User: An exposed valine sits in a loop of my target, the biotin-protein ligase N-terminal domain-containing protein from the Terrabacteria group, and a 64-residue minibinder is modelled against it.

Target: MTGPLALVYRGPAAKPAGCAEAVAGLLRGSPRGFDVRFVGPREQLRLTGDVLTTAAVYAQPGGGTLERGYRRMKRHREEIRSYVAAGGRYLGFCLGGYLAGATPGFALLPGDTDRYIATPGATVGSDGDTIVEVRWRGRRRYLYFQDGAKFLLRPDAHDVDIVARYRGGEIAALAAPFGAGRVAVVGPHPEATPDWYAACGLVDPDGPDADLGHDLVEAVLA

Starting binder: MFRFFDDPEERRRYERFLDELWEYGQEQYREFMEENPDNPDAYEEFQEWFRPEAERFRRERLGQ

Predicted structure:
Amino acid sequence: MTGPLALVYRGPAAKPAGCAEAVAGLLRGSPRGFDVRFVGPREQLRLTGDVLTTAAVYAQPGGGTLERGYRRMKRHREEIRSYVAAGGRYLGFCLGGYLAGATPGFALLPGDTDRYIATPGATVGSDGDTIVEVRWRGRRRYLYFQDGAKFLLRPDAHDVDIVARYRGGEIAALAAPFGAGRVAVVGPHPEATPDWYAACGLVDPDGPDADLGHDLVEAVLA
Amino acid sequence: MFRFFDDPEERRRYERFLDELWEYGQEQYREFMEENPDNPDAYEEFQEWFRPEAERFRRERLGQ
Repeated sequence: MTGPLALVYRGPAAKPAGCAEAVAGLLRGSPRGFDVRFVGPREQLRLTGDVLTTAAVYAQPGGGTLERGYRRMKRHREEIRSYVAAGGRYLGFCLGGYLAGATPGFALLPGDTDRYIATPGATVGSDGDTIVEVRWRGRRRYLYFQDGAKFLLRPDAHDVDIVARYRGGEIAALAAPFGAGRVAVVGPHPEATPDWYAACGLVDPDGPDADLGHDLVEAVLA
Repeated sequence: MFRFFDDPEERRRYERFLDELWEYGQEQYREFMEENPDNPDAYEEFQEWFRPEAERFRRERLGQ
């Protein structure tokens, strides 16, 4: 007996190793009981419109830079947009959050993205692995962070669920409609596991953040 | 985040090291916070101490 299908991208736009697996681990831990499968150029399932239509959610993990990531992903733009517009659910973590923007990206957001670390007054100014403070549904939390996005809304954006903000008020996570479907994105990494922290000599002040990742999953499914 | 390892035994040793370092760091941070409950700079101060401590831990467990 299998649960709803969740597809996680695994391939060149989700490097280094571990990025796709952490997202899959988060989804497997969800009370929704997802059947989690990888999709990508070297996977049994290829990222196509036909494969996407079978998924309750499609997740785009973190990875490298937006420029390199989009170069790898731009051939899928139409199929991803069609999937979400028809009722599909897009879930983007870090690079996957950037990819939901417009310059460049899949243009799923009612706005765009920018680098949080380049923001005047940002609490993190380096592109190294670190911890960032957010207000997640109004509560202070600390998340694994590496050069993640802030999210910018157009004035005409509607029905936006602002899930989290960085300390200065910039949007750190949101969910929003796109056609008949929804997109949810996060700049930091709620999917990060203890080994991510330890590998960089970091501690997590409030422990694992899977609860926040699961909240984002619920936001995209709403 | 993960290092690539050709040798499965070396990979398992590294993974155990990461688990041990995580538990150690979380325990040290918890103790630090119990002693510093209202310090708004607590995480940064802790991390300044912990970063070289994590490198010592790495040298001891991995021979680096």

How do they meet?

Advisor: That valine, V203, is surrounded by the binder's Y29 from helix 1 and Y43, F46, Q47 and F50 from helix 2. Helix 1 also lies along the target's short helix, P194 to C200. Residues numbered above 100 are the target's, and lower ones are the binder's unless I say otherwise. None of these binders has been made or tested, so structures and outcomes alike are computed. The parent always means the leading design at that point.

User: Do M to I at position 1 and F to L at position 50 favour or disfavour binding?

Advisor: They are predicted to disfavour it. The N-terminal M1 rests against W196, whereas I1 only grazes D129. F50 covers G201 and V203, which the smaller leucine hardly reaches. Either loss could be responsible, and the parent stays.

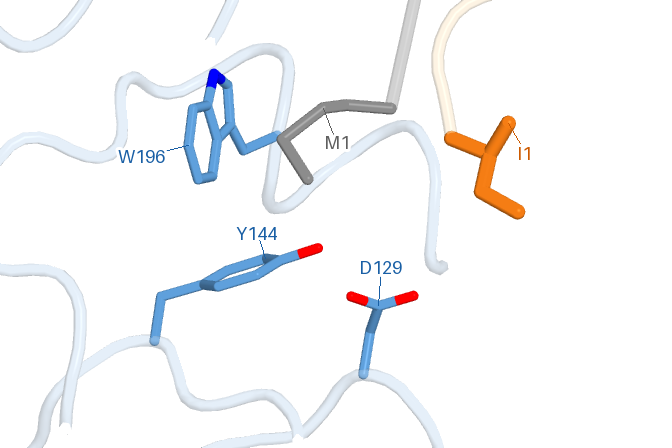
M to I at position 1 near D129, Y144 and W196, with the old side chain gray, the new one orange and target residues blue. These views use one predicted model apiece and draw its polar contacts as dashes; a bond that most other predictions lack is treated as absent in the text.

User: Classify W to F at position 22 with F to L at position 50: enhancing, neutral or detrimental?

Advisor: Strongly detrimental, by prediction. In the parent, W22 spans P194, Y197 and D204. The mutant cannot be placed reliably, so its contacts are unknown. Shrinking a side chain on each helix may remove too much buried surface.

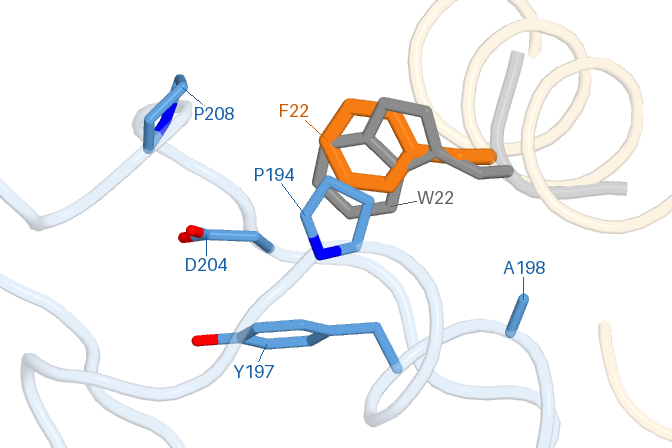
W to F at position 22, with P194, Y197 and D204.

User: Which way do Y to R at position 43, Q to N at position 47 and R to K at position 58 push binding?

Advisor: Sharply downward in the model, with no dependable binding geometry. The parent's Y43 touches I131, V203 and P205, a largely nonpolar patch that probably suits a charge poorly. Q47 hydrogen-bonds to the backbone of G201 and V203, which the shorter asparagine may not reach. R58 only brushes A199.

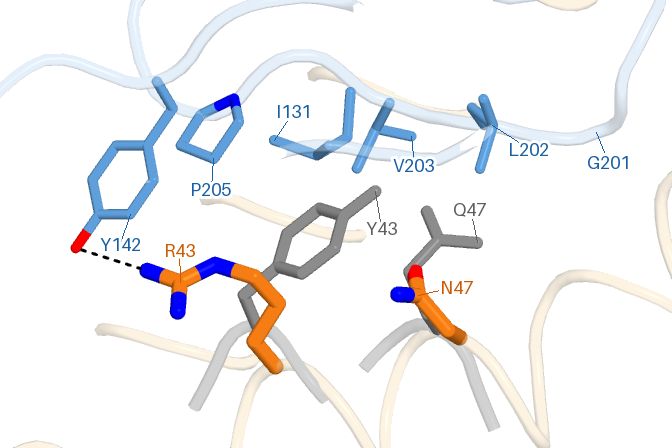
Y to R at position 43 and Q to N at position 47, with I131, G201, V203 and P205.

User: If the parent acquires Y to V at position 29, where does binding move?

Advisor: Upward, most likely, and this mutant becomes the parent. V29 meets V203 and P205 just as tyrosine does, while W22 trades D204 for G207. A compact nonpolar group may fit the loop more comfortably, though the contacts alone do not explain the gain.

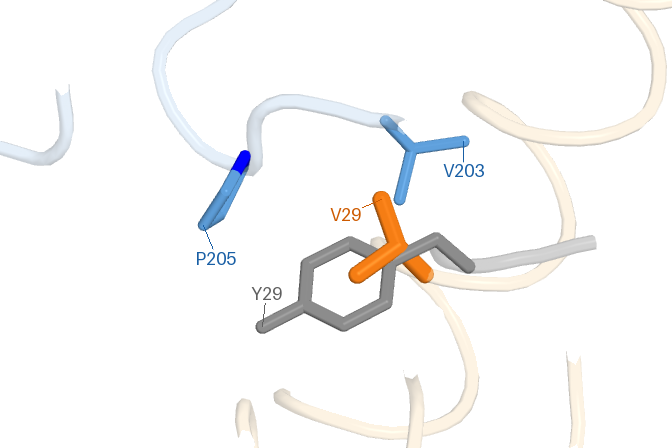
Y to V at position 29, with V203 and P205.

User: Comment on L to H at position 18, W to Q at position 22 and Y to I at position 43.

Advisor: Together they are predicted to disfavour binding heavily. H18 exchanges A199 for P194. Q22 leaves G207 and P208 but hydrogen-bonds to the backbone of L202 and D204. I43 keeps Y142 and P205 while losing I131 and V203, and D41 gains a salt bridge to R167. New polar bonds thus guarantee nothing, and no single mutation can be blamed.

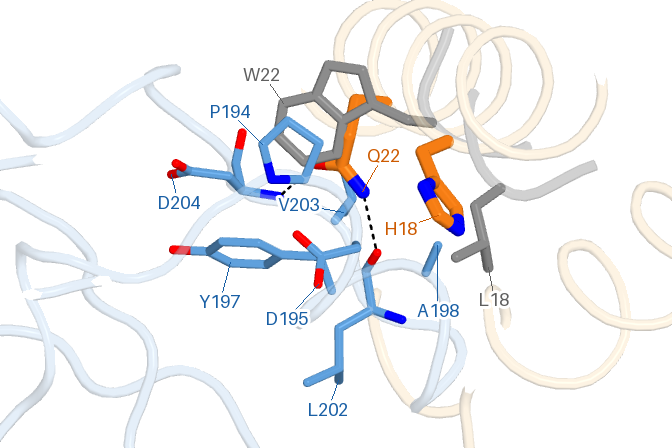
W to Q at position 22 and L to H at position 18, with P194, A198, L202 and D204.

User: How would you classify F to L at position 4 with Q to T at position 47?

Advisor: As very detrimental to computed affinity. Position 4 makes no lasting contact with either side chain. Q47 lies against L202 and bonds to the G201 backbone, and T47 loses both. Threonine's short reach is the likelier cause, although position 4 could matter indirectly.

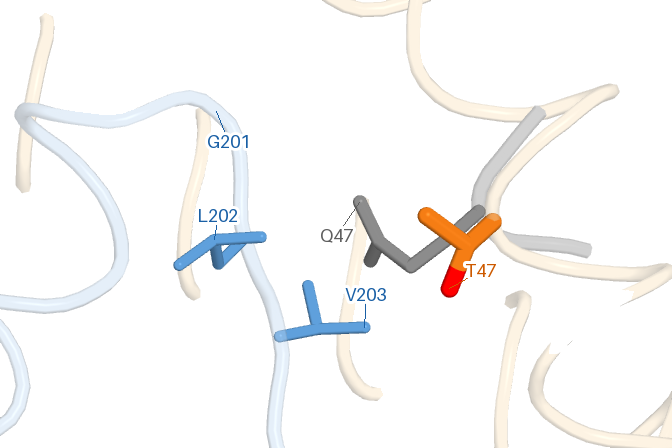
Q to T at position 47, with G201, L202 and V203.

User: In which direction do L to M at position 18, F to N at position 46 and Q to S at position 47 push binding?

Advisor: Far downward, the prediction says, and the mutant's placement is too uncertain to read. In the parent, L18 sits against D195, A198 and A199, and F46 against V203. Small polar residues at 46 and 47 plausibly uncover the valine and fall short of the loop backbone.

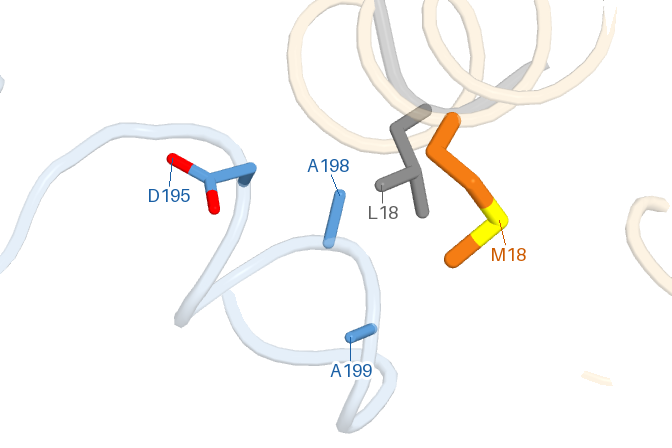
L to M at position 18, laid onto the parent's pose, with D195, A198 and A199.

User: Suppose the parent takes F to P at position 2, W to Q at position 22 and G to A at position 25.

Advisor: Binding most likely falls steeply, and no trustworthy complex emerges. The parent's F2 touches the target's A17 and G18, W22 stretches from P194 to P208, and G25 skims V203. Removing the rings may cost surface and the added methyl may crowd the loop, but these effects cannot be separated.

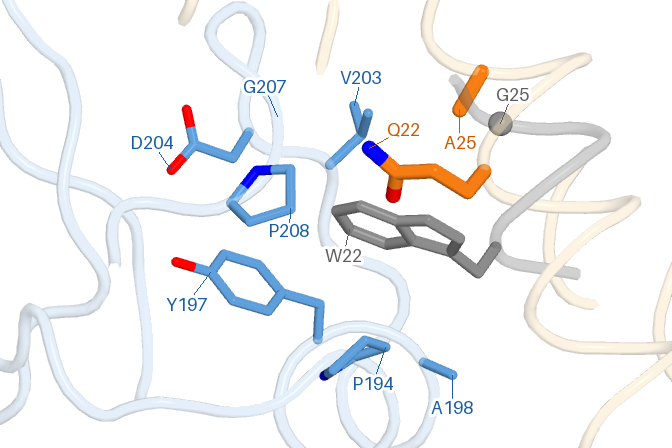
W to Q at position 22 and G to A at position 25, with P194, Y197, V203 and P208.

User: Does R to K at position 51 favour or disfavour binding?

Advisor: It is predicted to do neither. This helix 2 position keeps its positive charge and engages the target with neither side chain. R51 stays.

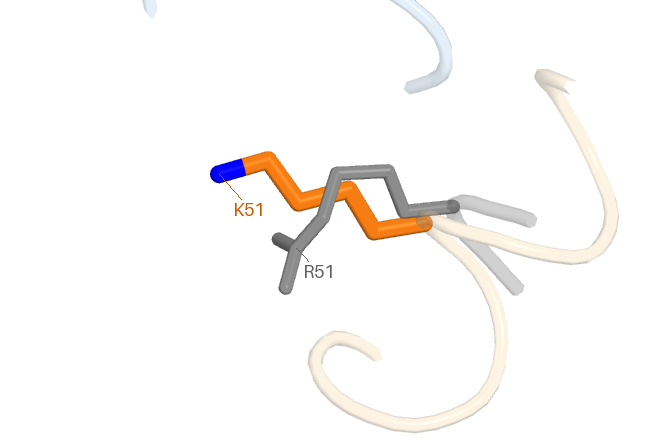
R to K at position 51, with no target residue close enough to draw.

User: Are M to H at position 1 and Y to V at position 43 enhancing, neutral or detrimental?

Advisor: Enhancing, as modelled, and both pass into the new parent. H1 settles against A199, which M1 only brushes in the outgoing parent. V43 keeps Y142 and P205 but gives up I131 and V203, backbone bond included, while D41 pairs with R167. A smaller residue may let that charged pair approach. However, the same bridge appears in the poorer I43 mutant, and neither mutation here is isolated.

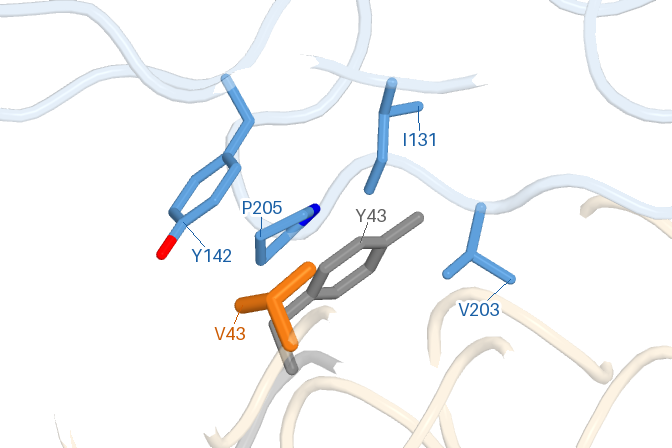
Y to V at position 43, with I131, Y142, V203 and P205.

User: Where do L to Y at position 21, W to Q at position 22 and E to Y at position 53 push binding?

Advisor: Upward in the prediction, so all three are carried forward. L21 touches only A198, whereas Y21 extends to G201 and L202 and hydrogen-bonds to the L202 backbone. Q22 retains just P208, and position 53 stays out of contact. Y14 and F17 now meet D195 and A198, as L18 shifts toward P194. Y21 may compensate for the lost tryptophan, which would fit Q22 faring badly in the earlier combinations, but the credit belongs to the set.

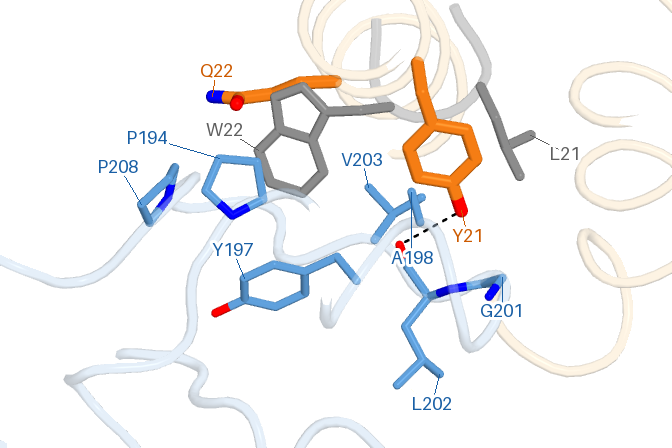
W to Q at position 22 and L to Y at position 21, with A198, G201, L202 and P208.

User: If this parent acquires H to Y at position 1, which way does binding move?

Advisor: Probably nowhere. In this parent, H1 hydrogen-bonds to Y144 and rests on W196. Y1 keeps W196, adds A199 and bonds through its backbone to D195 instead, while F2 loses the target's G18. Either ring seems adequate, and H1 remains.

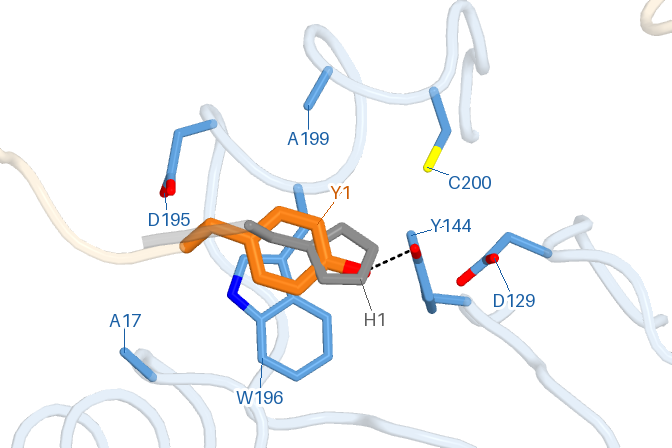
H to Y at position 1, with Y144, D195, W196 and A199.

User: Comment on L to Q at position 18 with V to L at position 29.

Advisor: They are expected to disfavour binding. Q18 keeps D195 but loses P194, whose nonpolar ring probably prefers leucine. L29 has the same partners as valine. The N-terminus also loosens, with H1 losing Y144 and F2 losing the target's A17 and G18.

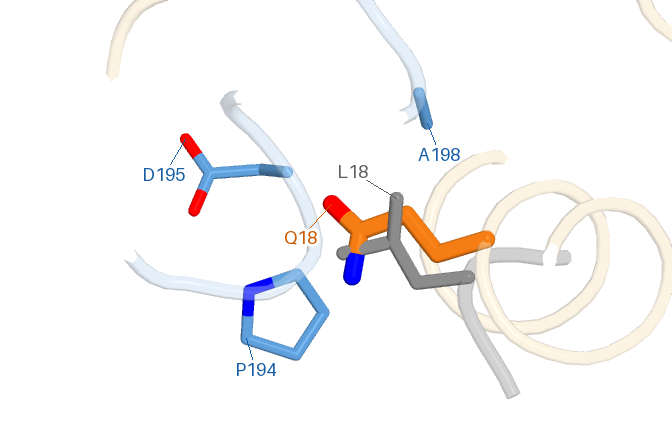
L to Q at position 18, with P194, D195 and A198.

User: Classify F to M at position 17.

Advisor: Neutral for predicted affinity. M17 loses phenylalanine's contact with A198, and the E44 salt bridge to R167 goes too, but R58 reaches A198 and Y21 reaches V203. These shifts may cancel. The parent keeps F17.

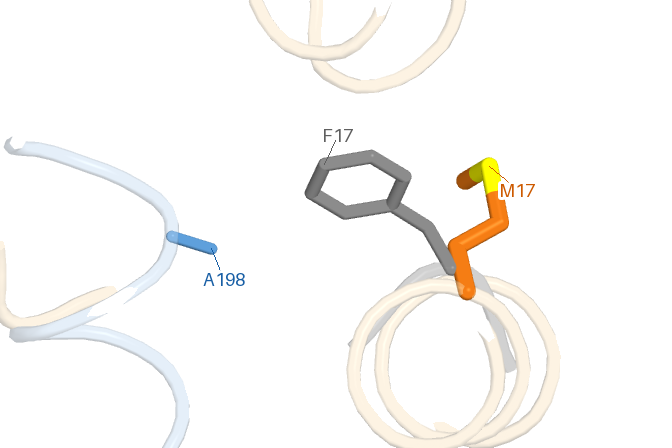
F to M at position 17, with A198.

User: In which direction does D to E at position 41 push binding?

Advisor: It stays put in the model. The salt bridge from this loop residue to R167 fades to a glancing contact, which suggests that the bridge contributes little by itself. D41 is retained.

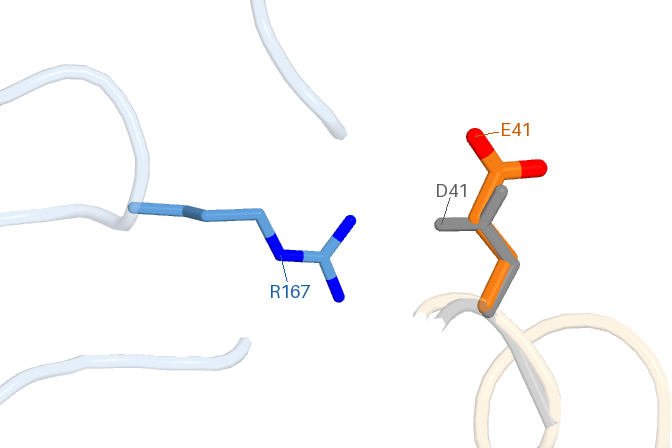
D to E at position 41, with R167.

User: Imagine the parent with L to N at position 18, V to A at position 29 and V to T at position 43.

Advisor: Binding most likely drops a long way. N18 and A29 keep their partners but offer less nonpolar surface. T43 loses P205 and bonds to the I131 backbone. Elsewhere, H1 lets go of Y144 and W196, and Y14 of D195. Thinner hydrophobic contact at all three positions is a plausible cause.

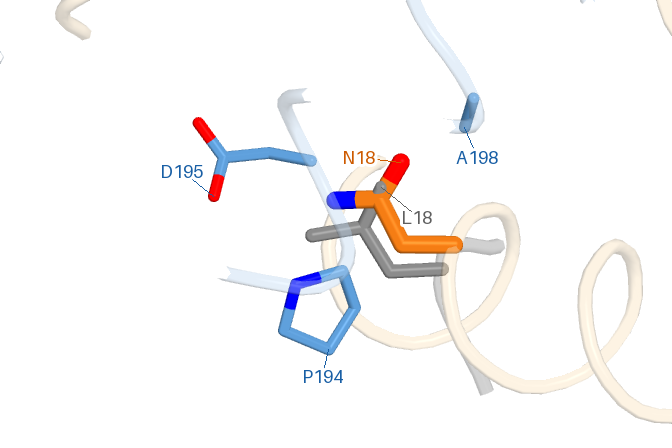
L to N at position 18, with P194, D195 and A198.

User: Does Q to M at position 26 favour or disfavour binding?

Advisor: Neither, according to the prediction. Q26 in helix 1 hydrogen-bonds to the D204 backbone, while M26 leans on G207 instead. The exchange looks even, and Q26 stays.

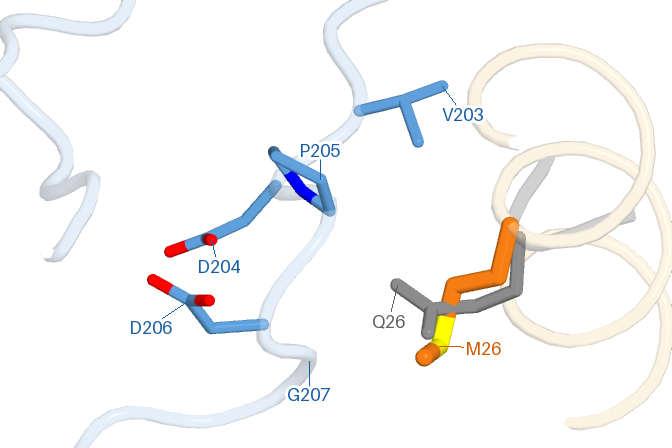
Q to M at position 26, with D204 and G207.

User: Classify Q to L at position 47, F to Y at position 50 and A to P at position 54.

Advisor: Severely detrimental, as computed. L47 keeps I131 but loses L202 and cannot make glutamine's side-chain hydrogen bond to the V203 backbone. Y50 only skims V203, and P54 loses alanine's contact with G201. Proline may also distort helix 2, so the blame cannot be divided.

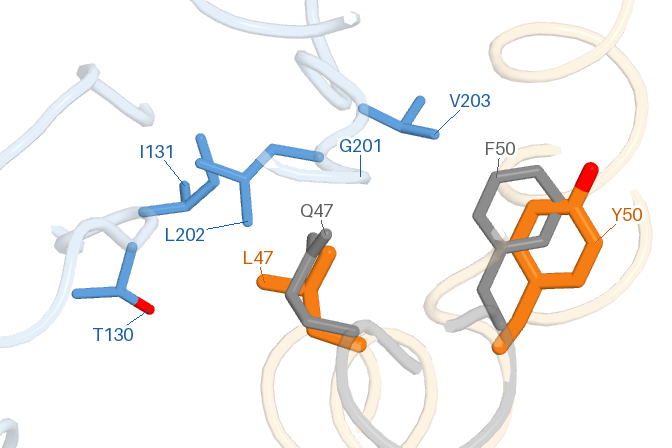
Q to L at position 47 and F to Y at position 50, with I131, G201, L202 and V203.

User: Which design comes out on top, and what does this target want?

Advisor: The one carrying H1, Y21, Q22, V29, V43 and Y53. It is predicted to bind far better than the starting binder, with a confidently modelled interface.

Final binder: HFRFFDDPEERRRYERFLDEYQEYGQEQVREFMEENPDNPDAVEEFQEWFRPYAERFRRERLGQ

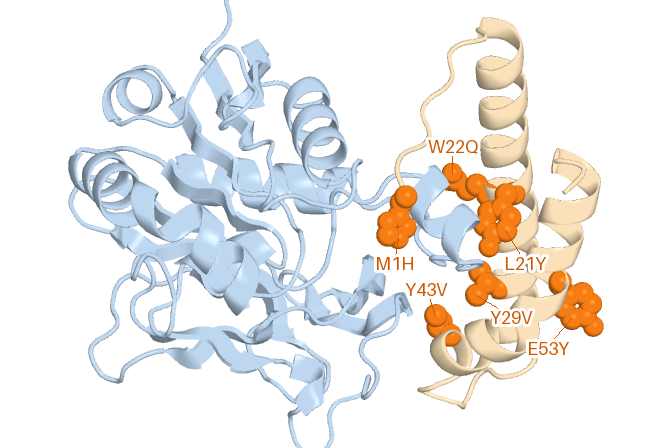
The whole final complex, with the target pale blue, the binder pale orange and side chains that differ from the start as orange spheres.

The predictions favour nonpolar cover for the target's G201 to P205 loop: compact valines at binder positions 29 and 43 beside P205, and phenylalanines at 46 and 50 against V203. They also favour side chains able to reach and hydrogen-bond to that loop's backbone, namely Q47 and Y21. Along the target's helix, they favour leucine at 18 by P194, and histidine or tyrosine at 1 by W196. Positions 17, 26, 41 and 51 tolerate the substitutions tried.

The predictions argue against replacing Q47 or F50, putting polar residues at 18 or 43, and giving up W22 without the accompanying changes, Y21 among them. Those warnings all come from combined mutations, so they are firmer as a pattern than for any one position.